Reading a Helical Minibinder Against a MerR Family Regulator

How does a small helical protein hold on to a surface that is greasy in some places and charged in others? The target is a MerR family transcriptional regulator from Solirubrobacter, possibly only one domain of it. MerR proteins are DNA-binding regulators of transcription. The site lies on helices. Val67, Ala97, Ala100, Leu106, Ala107 and Ile108 offer small or oily surface, while Asp103, Asp114, Glu117 and Glu125 bring negative charge and Arg111, His132 and Arg135 can bring positive charge. A binder has to satisfy both kinds of chemistry at once.

The target sequence: MRIGELARAAGTTPRTVRYYEEIGLLPGSDERAAGSHREYGSDDVARVRELLRLKQMLGLTLDELKVVMHGEDERARRRREYHETSDPAERHRLLEAAQAHTDSLLAIVGRRKDELETFEAELNERRQRLAHLLRERVV

The binder is a 91-residue minibinder that makes its contacts through its first two helices. In helix 1, Arg25 and Arg31 form salt bridges with the target's acids, and Phe43 and Leu46 meet the oily patch around Val67. In helix 2, Pro52, Ile55, Gln56 and Tyr59 cover the stretch from Ala97 to Ala107.

The starting binder sequence: VSEEERRRLREEIERIDEEILRVQREGRQYRQRINRFFTRLIFRALARGGSPAEIQRLYRMQQSILRAGKRAVDRAVAPLERRRARVAARL

The predicted pose of the binder on its target:
């Protein structure tokens, strides 16, 4: 499929897809694949959907999204390695890396929760002001 | 209790509630600054290939500071809540 079809299938715009590709977030986005037009598959749709979901859910900048996606790709790799090795020392190191990755995501989630809690507090203050004005009948 | 005293007591409750909200807002702002600071440090460590041990130390330090900040807010609010309850009991 072409970039327009990919963008529609992922629920975004061709501009966003191009930008993700330019900054290296799509597999096979290496400079050597820069023909005059590119064809995409279902794996590209899944990748763009995941990028959009994480960016929105965690409130990430594009630089932060790159770091998070690298960590998620490494998590998948480490999970496979854990199931393939029987070396207790290697298993322990893989679990430590998984724990550190999880903690980094929890820190990001904590930042996002604070942003939402702050906005909720602002909305509650607005609601109190409106209730006061409605009692006063400011006419 | 007279109507005048009842009015004064309600005004005192409003002042106490305003102070509680102020303390809670300051606590939220502090927590937000701590979370932003440590998230930035964690992102920089991840970007430069920081060890699992470094990431864990940053996360634990962040959590320790957040817990201390929550305790400070709770200590500041508790006496205000007790005073509010005493005033409310006279209404």
């Amino acid at each position: 499929m072409r970039i327009g079809e990919l963008a529609r299938a992922a629920g975004t715009t061709p501009r966003t897809v191009r930008y993700y590709e330019e900054i290296g977030l799509l597999p096979g986005s290496d400079e050597r694949a820069a023909g005059s037009h590119r064809e995409y598959g279902s794996d590209d749709v899944a990748r763009v959907r995941e990028l959009l979901r994480l960016k929105q859910m965690l409130g990430l900048t594009l630089d932060e999204l790159k770091v998070v996606m690298h960590g998620e790709d490494e998590r998948a790799r480490r999970r496979r390695e854990y199931h393939e090795t029987s070396d207790p020392a290697e298993r322990h190191r893989l679990l430590e890396a998984a724990q550190a990755h999880t903690d980094s995501l929890l820190a990001i989630v904590g930042r996002r929760k604070d942003e939402l809690e702050t906005f909720e507090a602002e909305l509650n203050e607005r609601r109190q002001r409106l209730a006061h004005l409605l009692r006063e009948r400011v006419v | 209790v007279s109507e005048e005293e009842r009015r004064r007591l309600r005004e005192e409750i409003e002042r106490i509630d305003e102070e509680i909200l102020r303390v809670q807002r300051e606590g939220r702002q502090y927590r937000q600054r701590i979370n932003r600071f440590f998230t930035r440090l964690i992102f920089r460590a991840l970007a430069r290939g920081g060890s699992p041990a470094e990431i864990q130390r940053l996360y634990r330090m962040q959590q320790s500071i957040l817990r201390a900040g929550k305790r400070a807010v709770d200590r500041a609010v508790a006496p205000l809540e007790r005073r509010r309850a005493r005033v409310a009991a006279r209404l």

Structures and binding outcomes alike are computed, not measured, and any of them could be mistaken. Each trial is compared with the baseline, the best design so far.

1. Q: Is the variant with Gln32 to Asn, Leu46 to Phe, Pro52 to His and Gln62 to Asp better than, worse than or the same as the baseline at binding the target? A: Far worse, by prediction, so the baseline stays. In the baseline, Leu46 sits against the target's Val67 and Pro52 against its Ala97, while Gln32 and Gln62 make only glancing contacts. The variant is not confidently placed on the target, so there are no new contacts to read. Putting polar His where Pro52 meets Ala97 may hurt, but the four substitutions can't be separated.

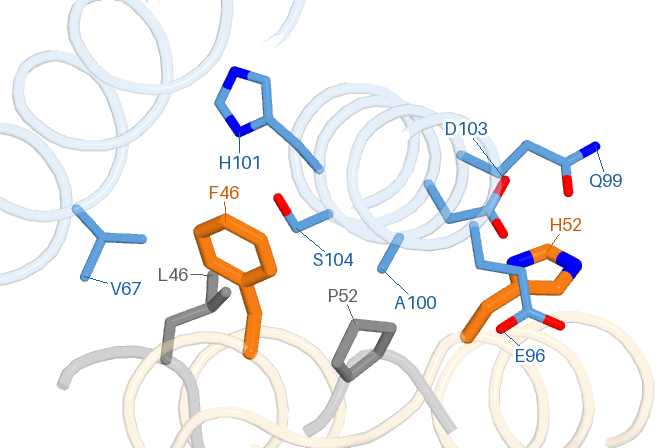
Pro52 to His and Leu46 to Phe, with the old side chains in gray, the new ones in orange and target residues Val67, Glu96, Gln99, Ala100, His101, Asp103 and Ser104 in blue. Each close-up shows one of several predicted models, with close polar atoms joined by dashes; the text goes by what most predictions agree on, which may be fewer bonds.

2. Q: Are Arg28 to Glu, Thr39 to Pro, Ile42 to Lys and Phe43 to Val likely to make the binder stickier toward the target? A: No, it is predicted to be much less sticky, and none of the four is kept. Arg28 had rested on Ala121, Thr39 on Arg111, Ile42 on Ser104, and Phe43 on Glu64, Val67, Val68 and Ile108. No trustworthy placement emerges for the variant. One likely factor is charge: Glu28 puts a negative side chain in a neighborhood that already holds Glu117 and Glu125.

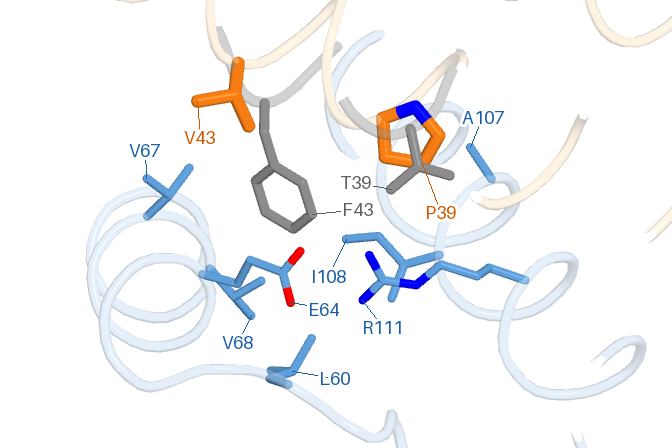
Phe43 to Val and Thr39 to Pro, laid onto the earlier design's pose, near target residues Leu60, Glu64, Val67, Val68, Ala107, Ile108 and Arg111.

3. Q: What do Glu14 to Asp and Gln32 to Ser do to the strength of the complex? A: They are predicted to strengthen it, and both carry forward into a new baseline. Residue 14 has no steady target contact before or after. Gln32 only grazed Asp114, Glu115 and Thr118, whereas Ser32 hydrogen-bonds to Asp114. That new bond is the visible gain, and a small polar side chain plausibly suits this spot beside an acid.

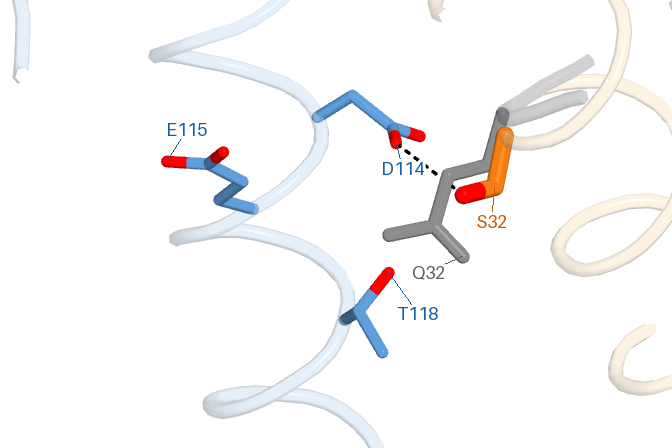
Gln32 to Ser beside target residues Asp114, Glu115 and Thr118.

4. Q: Better, worse or tie: which tag fits Arg31 to Lys, Phe43 to Leu, Leu46 to Gln and Ile55 to Val? A: Worse, by prediction, and the baseline holds. Lys31 keeps the salt bridge with Glu117 but loses the one with Asp114. Leu43 still touches Glu64 and Ile108 but no longer Val67 or Val68, and Gln46 only skims Val67. Val55 stays on Ala100. Elsewhere, Arg36 now meets Arg111, and Thr39 reaches Ile108 and the backbone of Ala107. The thinner cover over Val67 probably outweighs those gains, though no single substitution can be blamed.

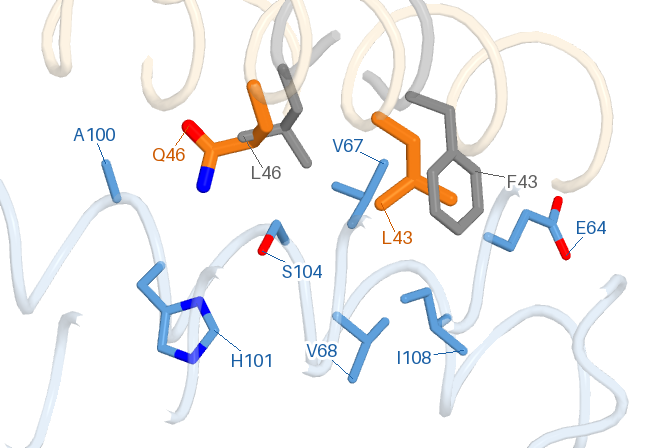
Phe43 to Leu and Leu46 to Gln near target residues Glu64, Val67, Val68, Ala100, His101, Ser104 and Ile108.

5. Q: Do Phe43 to Leu and Ile55 to Leu damage binding to the target? A: They do; binding is predicted to suffer badly, and the baseline is unchanged. Phe43 covers Glu64, Val67, Val68 and Ile108, and Ile55 rests on Ala100. Both replacements are still oily, yet the variant has no reliable pose. The contacts don't explain why.

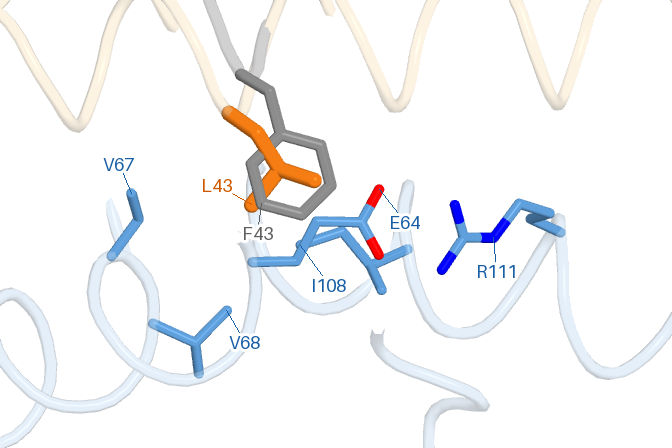
Phe43 to Leu near target residues Glu64, Val67, Val68, Ile108 and Arg111.

6. Q: Is recognition of the target compromised by Arg25 to His, Arg31 to His, Tyr59 to Phe and Arg60 to Met? A: Yes, severely, by prediction, and nothing carries over. His25 loses the salt bridge with Glu125, and His31 swaps salt bridges with Asp114 and Glu117 for one hydrogen bond to Asp114. Phe59 keeps Asp103 and Leu106 but drops Ala107, and Met60 loses a faint touch on Gln99. The likeliest cost is charge, since His is usually a weaker partner for acids than Arg.

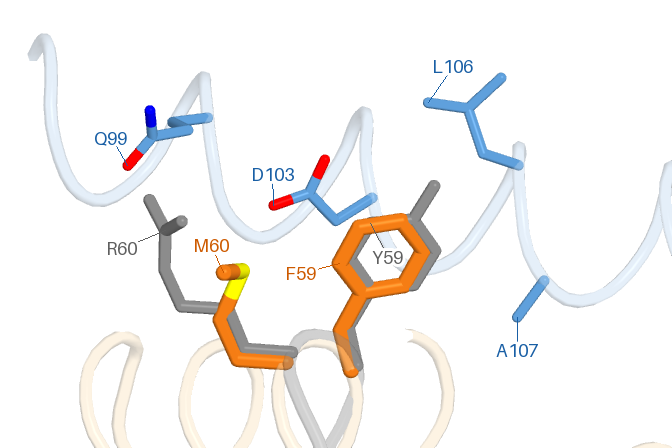
Tyr59 to Phe and Arg60 to Met near target residues Gln99, Asp103, Leu106 and Ala107.

7. Q: How does the variant with Asp14 to Gly, Phe43 to Ile, Tyr59 to Ile and Arg60 to Lys compare with the baseline: better, worse or the same? A: Far worse, by prediction, so the baseline stands. Ile43 keeps Glu64 and Val67 but loses Val68 and Ile108. Ile59 keeps only Asp103, giving up Leu106 and Ala107. Residue 14 touches nothing either way, and Lys60 loses the slight contact with Gln99. New contacts from Arg31, Asn35 and Pro52 don't make up for this. Ile is smaller than Phe or Tyr, which fits the lost coverage.

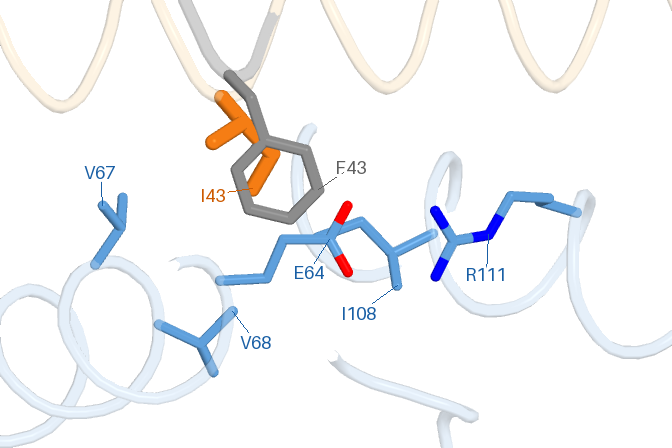
Phe43 to Ile near target residues Glu64, Val67, Val68, Ile108 and Arg111.

8. Q: Would Arg28 to His and Gln56 to Ile make the binder stickier? A: No, it is likely less sticky, by prediction, and the baseline remains. Arg28 had a salt bridge with Glu125 and lay on Ala121; His28 keeps Ala121 and adds Glu117, but loses the salt bridge. Ile56 still covers Gln99 and Ala100 without Gln56's hydrogen bond to Gln99. Asp14 and Leu21 gain contacts elsewhere. Both substitutions give up a polar interaction, and the trial can't say which loss matters more.

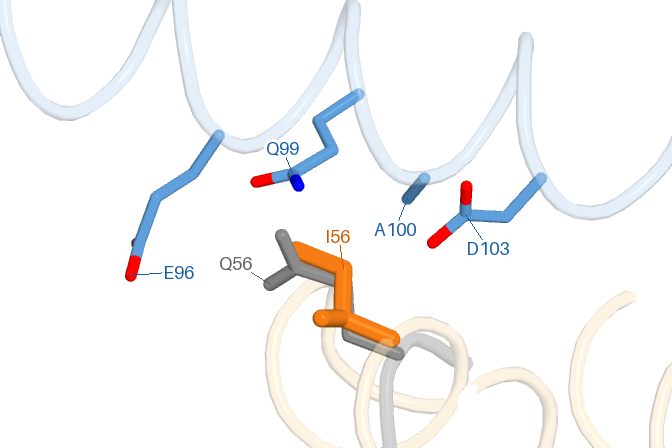
Gln56 to Ile near target residues Glu96, Gln99, Ala100 and Asp103.

9. Q: What happens to the strength of the complex with Arg28 to Gln and Arg31 to Lys? A: It is predicted to weaken greatly, and neither substitution is kept. Lys31 holds both salt bridges, with Asp114 and Glu117. Gln28 loses Ala121 and the salt bridge with Glu125, and rests on Glu117 instead. Asp14 gains His132 and Arg135, and Leu21 gains Gln128. Position 28 shows the clearer loss, perhaps because Gln carries no charge to offer Glu125, but the contacts don't fully account for so large a drop.

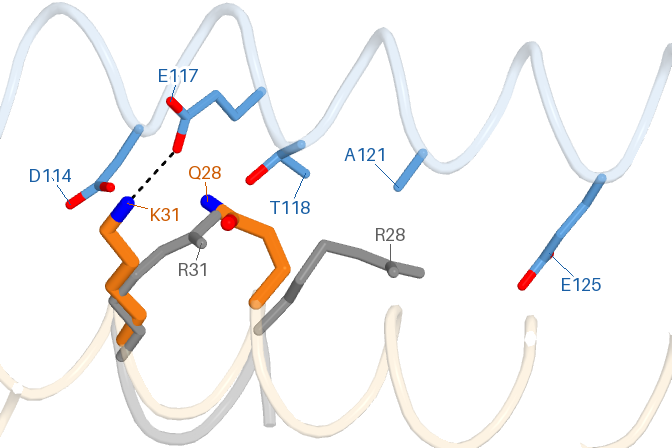
Arg28 to Gln and Arg31 to Lys near target residues Asp114, Glu117, Thr118, Ala121 and Glu125.

10. Q: Which tag suits Arg10 to Trp with Arg28 to Leu: better, worse or tie? A: Better, by prediction, and both join the baseline. Arg10 had no steady contact, while Trp10 lies against Arg135. Leu28 gives up Ala121 and the salt bridge with Glu125, keeping to Glu117. Asp14 now bonds with His132 and Arg135, and Leu21 meets Glu125. The new contacts around Arg135 may repay the lost salt bridge, since aromatic and acidic side chains can both suit an Arg. The two substitutions' shares remain unknown.

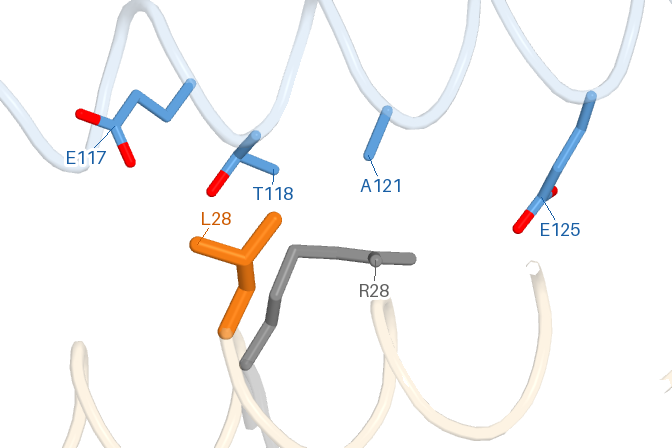
Arg28 to Leu near target residues Glu117, Thr118, Ala121 and Glu125.

11. Q: Do Arg31 to Lys, Arg40 to Ala, Phe43 to Leu and Gln56 to Leu damage binding? A: They don't; binding is predicted to improve, and all four enter the baseline. Lys31 keeps both salt bridges, with Asp114 and Glu117. Leu43 retains Glu64, Val67 and Ile108, losing only Val68. Leu56 still covers Gln99 and Ala100, without the hydrogen bond to Gln99. Residue 40 has no steady contact before or after, and Thr39 gains Ile108. Most of the interface survives, but the contacts don't show where the gain comes from.

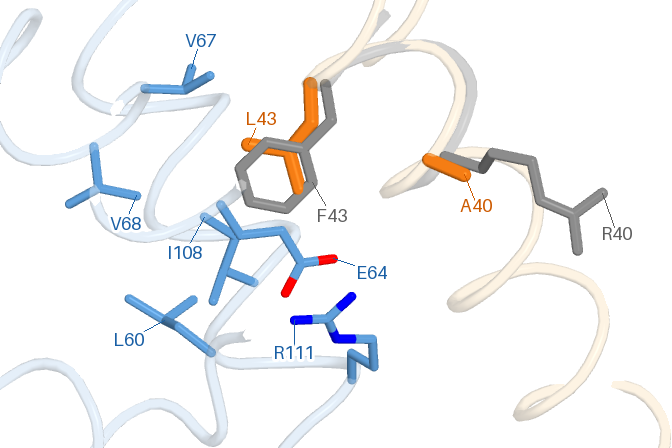
Phe43 to Leu and Arg40 to Ala near target residues Leu60, Glu64, Val67, Val68, Ile108 and Arg111.

12. Q: Do Thr39 to Ile and Ile42 to Met compromise recognition of the target? A: Yes, recognition is predicted to be badly compromised, and the baseline stays. Thr39 hydrogen-bonds to the backbone of Ala107 and touches Ile108 and Arg111, while Ile42 sits on Ser104. The variant has no dependable placement. Ile39 cannot make Thr39's side-chain hydrogen bond, which may contribute, but Met42 could matter too.

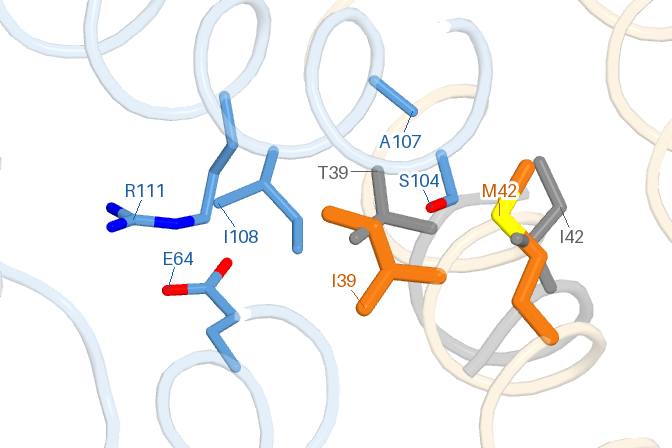
Thr39 to Ile and Ile42 to Met near target residues Glu64, Ser104, Ala107, Ile108 and Arg111.

13. Q: Is the variant with Asn35 to Arg and Thr39 to Ile better than, worse than or equal to the baseline? A: Far worse, by prediction, so neither is adopted. Asn35 had a hydrogen bond to Asp114; Arg35 forms a salt bridge there and also reaches Gly110 and Arg111. Ile39 touches Ala107 and Arg111 but loses the hydrogen bond and Ile108. Ser32, Arg36 and Leu43 each lose a contact as well. The new salt bridge apparently doesn't cover these losses.

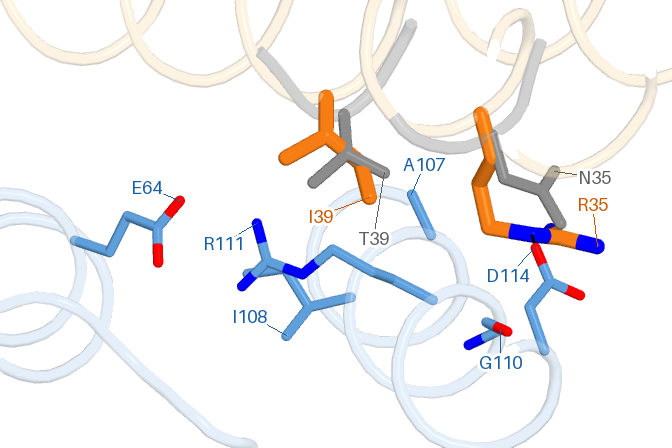
Asn35 to Arg and Thr39 to Ile near target residues Glu64, Ala107, Ile108, Gly110, Arg111 and Asp114.

14. Q: Are Arg36 to Asn and Arg60 to Asn likely to increase stickiness? A: No, the binder is predicted to be far less sticky, and the baseline holds. Arg36 lies along Arg111, which the shorter Asn36 only grazes. Residue 60 has no steady contact in either version. Lost reach at position 36 is the natural suspect, though one contact seems a small cause for so large a fall.

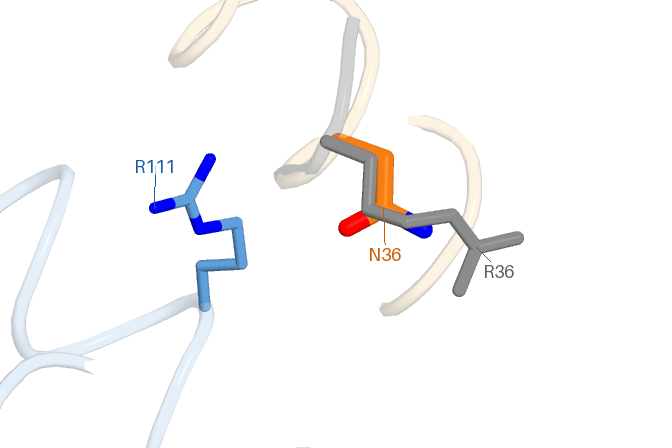
Arg36 to Asn beside target residue Arg111.

15. Q: What do Asn35 to Arg and Gln63 to Asn do to the strength of the complex? A: They are predicted to weaken it, and the baseline is kept. Arg35 again gains a salt bridge with Asp114 and contacts with Gly110 and Arg111, while Ser32 loses its hold on Asp114. Residue 63 touches nothing before or after. Placing Arg35 close to the target's positive Arg111 may carry a cost.

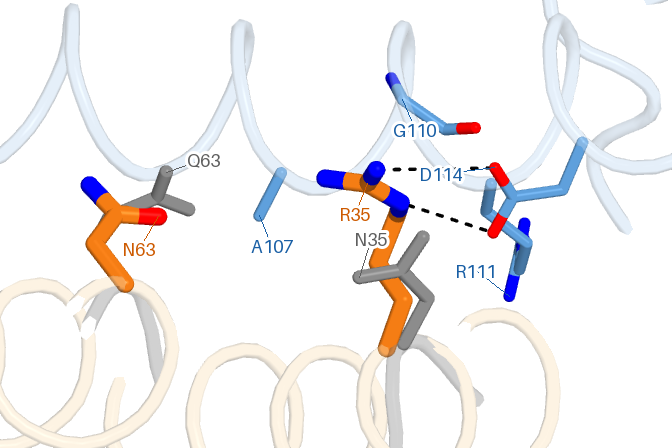
Asn35 to Arg and Gln63 to Asn near target residues Ala107, Gly110, Arg111 and Asp114.

16. Q: Should Asp17 to Glu with Leu28 to Pro be tagged better, worse or tie? A: Worse, and by a wide margin, by prediction; the baseline is untouched. Asp17 only brushes Gln128, while Leu28 rests on Glu117 and Thr118. The variant yields no credible pose. Pro tends to disrupt a helix, and position 28 lies within helix 1, so that is the likelier culprit.

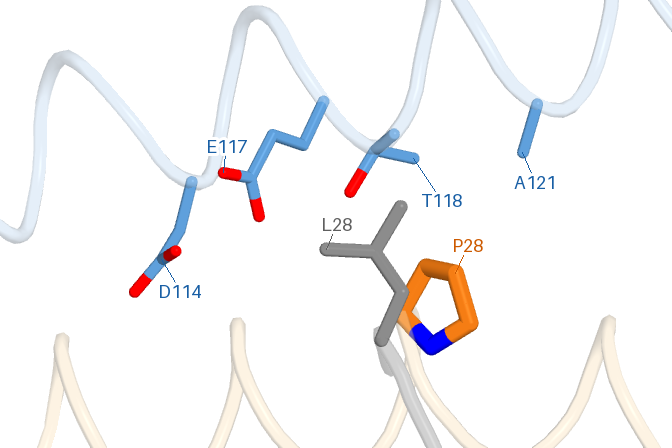
Leu28 to Pro near target residues Asp114, Glu117, Thr118 and Ala121.

The overall best is therefore the design from trial 11, predicted to bind far better than the start. It carries Trp10, Asp14, Leu28, Lys31, Ser32, Ala40, Leu43 and Leu56.

The final binder sequence: VSEEERRRLWEEIDRIDEEILRVQREGLQYKSRINRFFTALILRALARGGSPAEILRLYRMQQSILRAGKRAVDRAVAPLERRRARVAARL

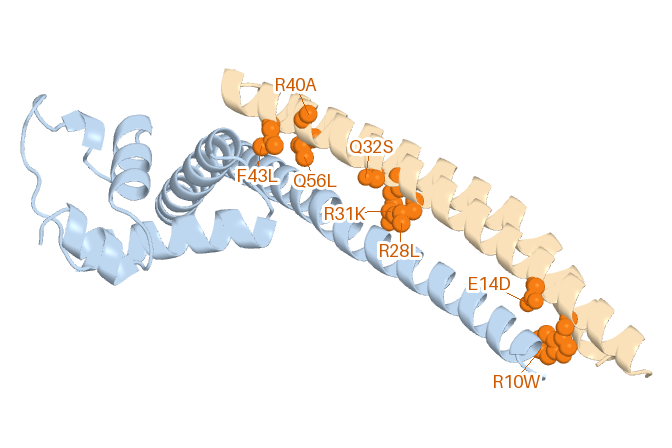
The whole final complex, with the target in pale blue, the binder in pale orange and the side chains that differ from the start as orange spheres.

What does this target want from a binder? The predictions favor positive charge facing its acids: Arg25 toward Glu125, and Arg or Lys at position 31 toward Asp114 and Glu117. Beside them, small polar Ser32 and Asn35 suit Asp114, and Arg35 loses in both its trials despite a new salt bridge. At the far end, Trp10 and Asp14 suit Arg135, with Asp14 also reaching His132.

The oily patch favors Leu46 on Val67 and Phe or Leu at position 43, although Leu43 also appears in losing combinations. Tyr59 covers Asp103, Leu106 and Ala107 more fully than Phe or Ile. Position 56 accepts Gln or Leu over Gln99 and Ala100. Thr39, bonded to the backbone of Ala107, and Arg36, lying along Arg111, look worth keeping.

Position 28 favors Leu, at least alongside Trp10; Glu, His, Gln and Pro all sit in losing variants. Best avoided, then, are Pro within helix 1, negative charge near Glu117 and Glu125, and substitutions that thin the cover over Val67. Most of these lessons come from substitutions made together, so they are leads to test one at a time.